Student: The target is dephospho-CoA kinase from Candidatus Naiadarchaeales: MKIIAFVGMPGSGKTLATDFLKEKGISVFRLGDLTDDELKKRKLPRNEENERKIREELRGKFGMQVYADYAVKKLKLLDSKPYVAALDGVRSFEEYSLLKKEFGDDFCAVGLMSGAKIRHSRLHVRPERSLTKEQCVSRDESELKNLNHGSTISMADYHLINEGSDKEHFKREVLALIEKITHHKV

The starting nanobody, numbered sequentially, is: QVQLVESGGGLVQAGDSLRLACAASGITFSNSLMGWFRQAPGKEREYIARIGLFGSSTYYADSVKGRYTISRDNAKNTAYLQMNSLKPEDTANYYCAAIDLFDTETPLPDFDYWGQGTQVTVSS

Tutor: Every structure and outcome here is computed, and none is measured.

Student: Would G52→R, F54→Y and F102→I damage the interface? In CDR2, G52 grazes target Q65 and D69, while F54 lies against D69, V72, K73, L98 and E102. In CDR3, F102 meets target Y70, K73 and K74.

Tutor: Yes, binding likely suffers badly. No reliable pose emerges. Arginine may not fit in glycine's space, but no edit is isolated.

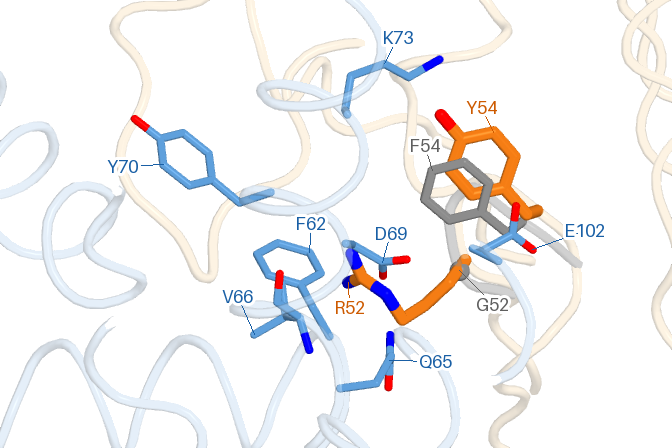
F54→Y and G52→R on the earlier pose near target Q65, D69 and K73, with old side chains gray, new ones orange and target residues blue. In every panel, a dashed line is a polar contact in that particular model; the text counts only contacts that most of the models share.

Student: Would D112→A make the binder better? This CDR3 residue has no steady target contact.

Tutor: Probably, yes, and it becomes the current lead. Alanine makes no steady contact either, so contacts don't explain the gain.

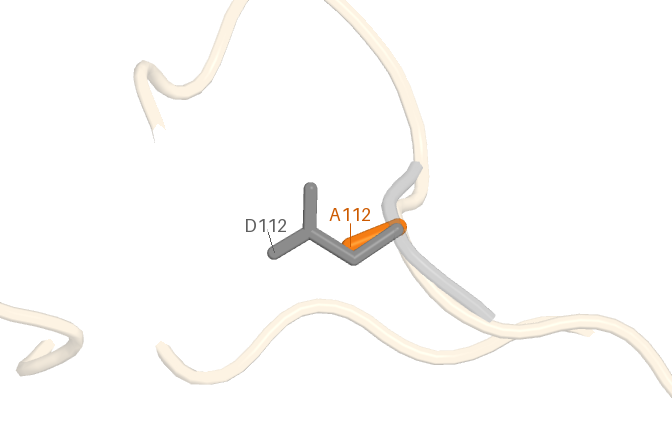
D112→A, with no target residue close enough to draw.

Student: Do F54→Y, T106→Q and D110→E leave binding intact? F54 occupies the target's V72/L98 patch. In CDR3, T106's backbone bonds to target K41, and D110 salt-bridges target K61.

Tutor: No, predicted binding is impaired. Y54 hydrogen-bonds to target K73's backbone and Q106 keeps the K41 bond, but the longer E110 loses the salt bridge, a possible cost.

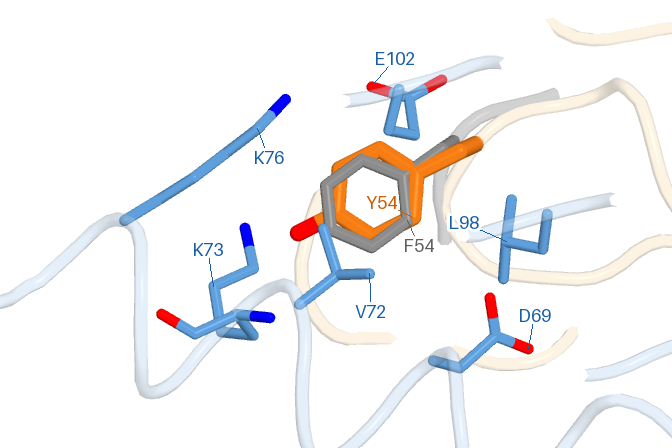
F54→Y beside target V72, K73 and L98.

Student: Characterise the outcome of L53→D, L101→V and T104→Q. L53 contacts target D69 and K73, L101 nestles against L34, V66, D69 and Y70, and T104 brushes K41.

Tutor: Severely impaired predicted binding, without a dependable pose. Aspartate may repel target D69, and valine may underfill leucine's site.

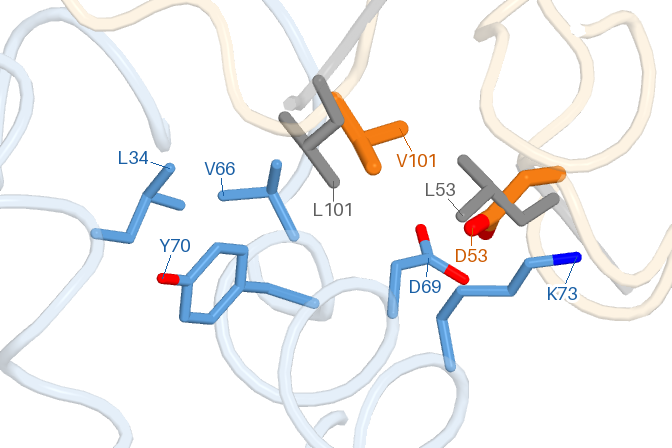
L101→V and L53→D on the earlier pose near target L34, D69 and Y70.

Student: Would R50→N, F54→Y and P109→T harm the interface? R50, in CDR2, touches target F62 and bonds to its backbone, F54 covers the V72/L98 patch, and P109 skims R42, E57 and K61.

Tutor: No, they likely benefit binding, and all three enter the current lead. N50 makes little contact, while Y54 bonds to target K73's backbone and T109's backbone bonds to K61. Threonine has the backbone NH that proline lacks, which may help. Y54 also appears in two losing steps, so its own share is unclear.

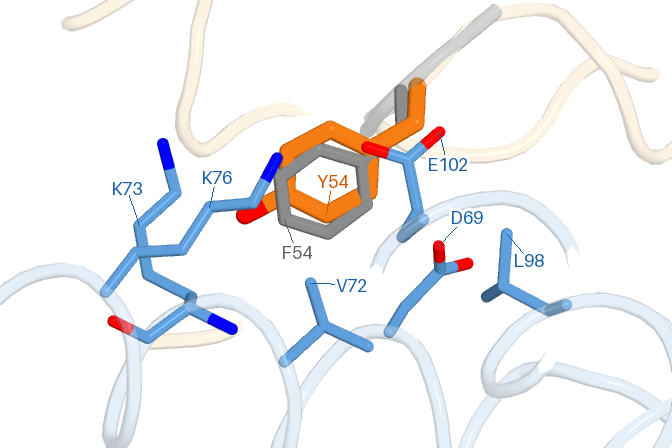
F54→Y among target V72, K73 and E102.

Student: Would L101→D, L108→G and D110→E improve the binder? L101 touches target L34, D69 and Y70. L108 rests on E38 and L58, its backbone bonding to E38. D110 now only grazes K61 and F62.

Tutor: Probably not; it looks far worse, with no credible pose. Removing both leucines plausibly strips away nonpolar contact, and D101 would face the target's acidic D69.

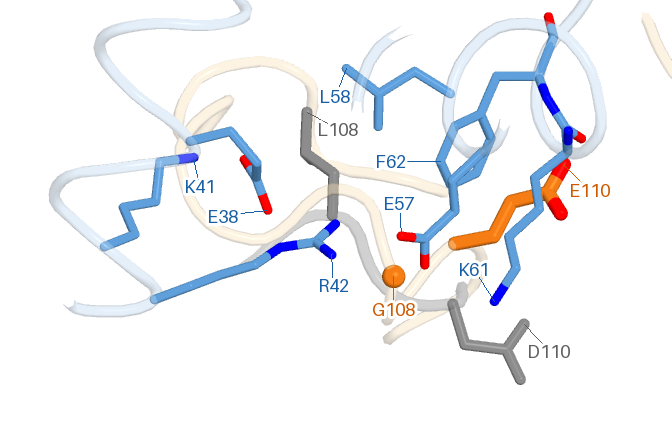
L108→G and D110→E on the earlier pose near target E38, L58 and K61.

Student: Does L33→I leave binding intact? This CDR1 leucine leans on target F62.

Tutor: Yes, essentially untouched in the prediction, and the current lead stays. Isoleucine, similarly sized and nonpolar, still meets F62, while some CDR2 contacts rearrange.

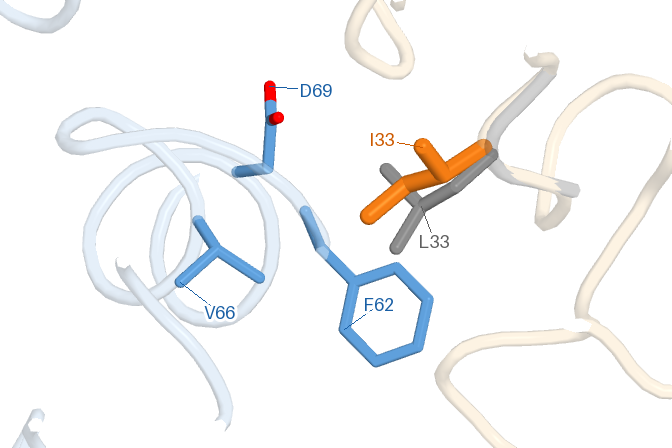
L33→I beside target F62 and V66.

Student: Characterise the outcome of Y54→L, S57→K and T109→N. Y54 contacts target V72, K73 and E102, S57 touches Q65, and T109 bonds to K61.

Tutor: Greatly impaired predicted binding. The pose shifts, taking L54 to target Q65, K57 to G63 and N109 to R42. Losing the aromatic ring may unseat CDR2.

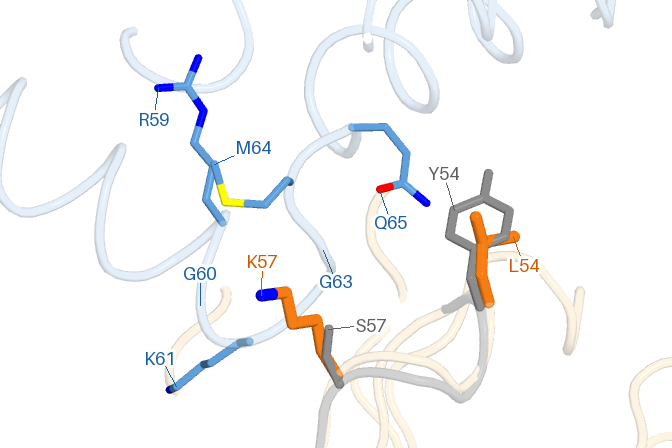
Y54→L and S57→K near target G63 and Q65, with the old binder laid onto the new pose.

Student: Would Y54→H, L101→P and L108→F damage the interface? These residues sit against target V72, Y70 and L58, respectively.

Tutor: Yes, binding likely suffers heavily, and no pose is trustworthy. Proline may distort CDR3, and phenylalanine may crowd a site suited to leucine.

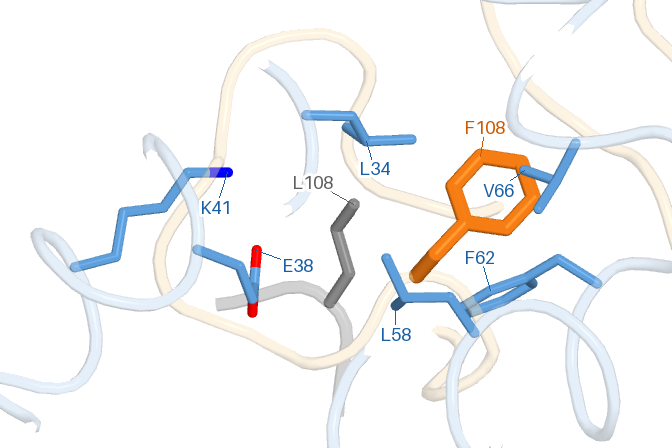
L108→F on the earlier pose near target E38, L58 and F62.

Student: Would L53→V, F102→Y and L108→Q make a better binder? L53 touches target D69, F102 meets Y70 and K73, and L108 meets E38 and L58.

Tutor: Probably not; it looks much worse, again without a convincing pose. Shrinking one nonpolar contact and making two others more polar could weaken packing.

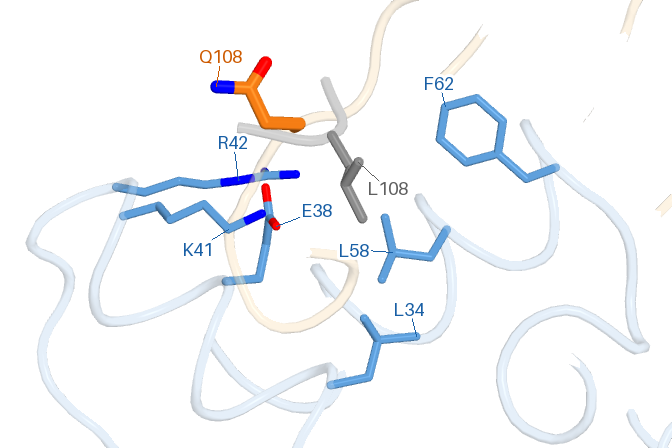
L108→Q on the earlier pose near target E38 and L58.

Student: Do L33→T, L53→H and Y54→R preserve binding? The old residues contact target F62, D69 and the V72 patch, respectively.

Tutor: No, predicted binding drops sharply. T33 bonds to target K61's backbone, H53 bonds to D69, and R54 salt-bridges D69 and E102. These polar links apparently cannot offset losses that include packing on target V72 and K73, and binder N31's bond to K73.

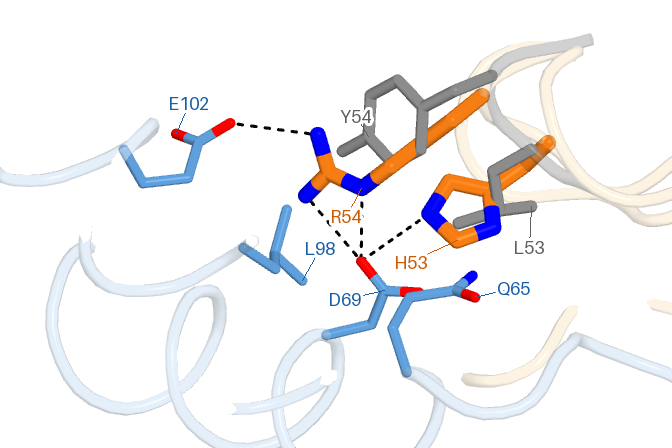
Y54→R and L53→H near target D69 and E102, with the old binder laid onto the new pose.

Student: Characterise the outcome of N50→R, T106→R and T109→V. N50 skims target K61 and F62, while the backbones of T106 and T109 bond to K41 and K61.

Tutor: Strongly impaired predicted binding. R50 bonds to the target backbone at G60 and K61, and R106 keeps the K41 bond. V109 touches R42 and E57 but loses the K61 bond, and binder Y47, L53 and Y54 lose hydrogen bonds too. Extra positive charge may suit this lysine-rich surface poorly.

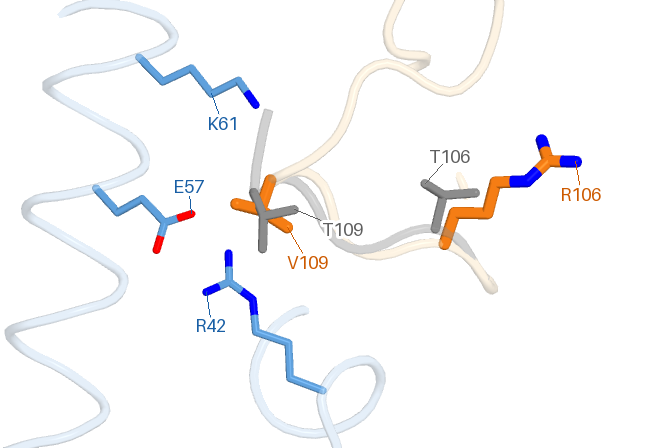
T109→V and T106→R near target R42, E57 and K61.

Student: Would G52→L, S57→W and D110→E hurt the interface? G52 grazes target Q65 and D69, S57 touches Q65, and D110 brushes K61 and F62.

Tutor: Yes, binding likely suffers. L52 presses against target Q65 and D69, but W57 and E110 make little contact, and binder L101 leaves D69. The added bulk may displace useful packing.

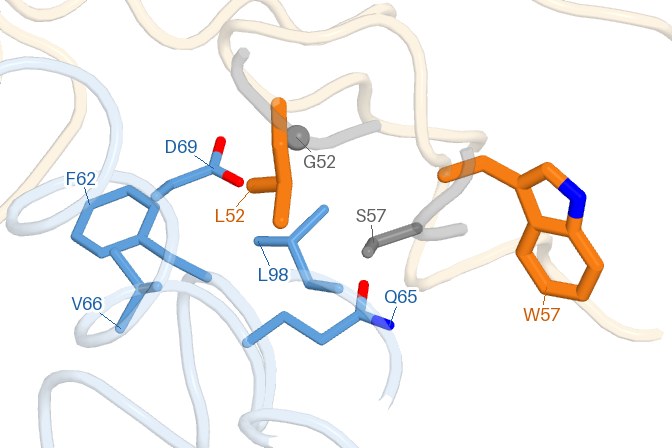
G52→L and S57→W near target Q65 and D69.

Student: Would S30→E, N50→T and D110→R improve the binder? S30's backbone, in CDR1, bonds to target K73, while N50 and D110 skim K61 and F62.

Tutor: Probably not; it looks worse. T50 gains contacts with target K61 and F62, but E30 scarcely reaches K73 and R110 has no steady partner. Hydrogen bonds lost at binder positions 30, 53 and 54 may outweigh the gains.

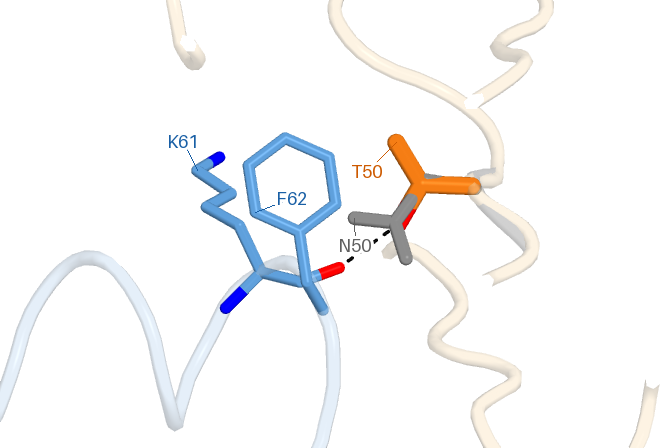
N50→T near target K61 and F62, with the old binder laid onto the new pose.

Student: Do L53→F, Y54→S and S57→L leave binding intact? The old residues meet target D69, the V72 patch and Q65, respectively.

Tutor: No, modelled binding is far poorer. F53 reaches target V72 and K73, S54 bonds to E102, and L57 meets D69 and L98. Neighbours seemingly cannot replace the ring at 54, and binder L101 also leaves target L34.

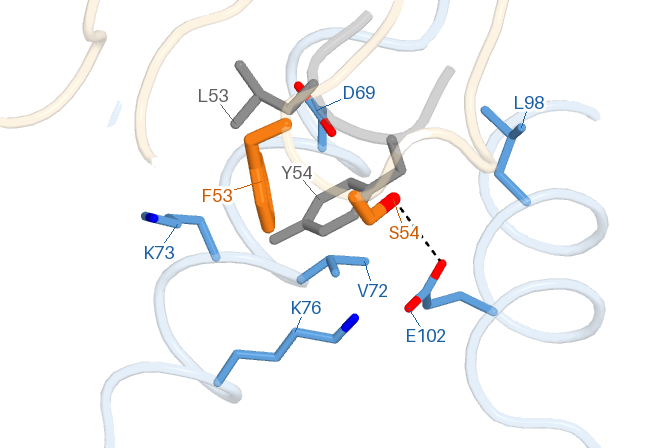
Y54→S and L53→F near target V72, K73 and E102.

Student: Characterise the outcome of N31→D, T58→N and T106→Q. N31, in CDR1, hydrogen-bonds to target K73, T58 in CDR2 has no steady contact, and T106's backbone bonds to K41.

Tutor: Improved predicted binding, so all three join the current lead. D31 salt-bridges target K73, N58 bonds to Q65 and touches E94, and Q106 keeps the K41 bond. The charge pair and added polar contact plausibly help, though neither is isolated. Binder Y54 loses its bond to K73's backbone, so that bond seems dispensable.

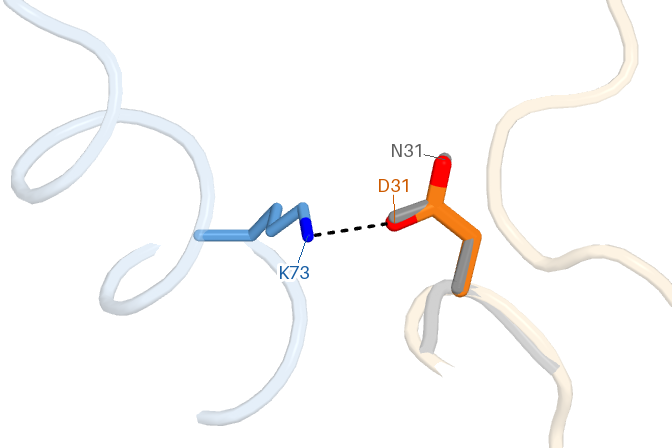
N31→D beside target K73.

Student: Which design is best overall?

Tutor: This one, carrying N31→D, R50→N, F54→Y, T58→N, T106→Q, P109→T and D112→A. It is predicted to be far better than the start, with a confidently modelled interface.

Its sequence is: QVQLVESGGGLVQAGDSLRLACAASGITFSDSLMGWFRQAPGKEREYIANIGLYGSSNYYADSVKGRYTISRDNAKNTAYLQMNSLKPEDTANYYCAAIDLFDTEQPLTDFAYWGQGTQVTVSS

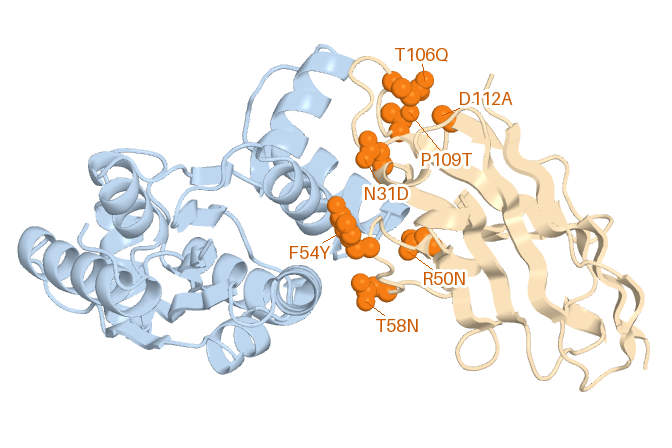
The final complex, with target pale blue, binder pale orange and changed side chains as orange spheres.

Student: What does this target want from a binder?

Tutor: The predictions favor nonpolar packing against its helices: phenylalanine or tyrosine at binder 54 over target V72 and L98, L53 against D69, L101 and F102 around Y70, and L108 against L58. Binder L33, I99 and F111 surround target F62, with isoleucine also tolerated at 33.

Around that core, they favor aspartate at binder 31 for target K73, asparagines at 50 and 58 for K61 and Q65, and CDR3 backbone bonds to E38, K41 and K61. Alanine at 112 is favored for reasons the contacts don't reveal.

They disfavor bulk at binder 52 and 57, added positive charge, replacing L53, L101, F102 or L108, and trading the large ring at 54 for polar contacts. These cautions come from combined edits, so each is an inference.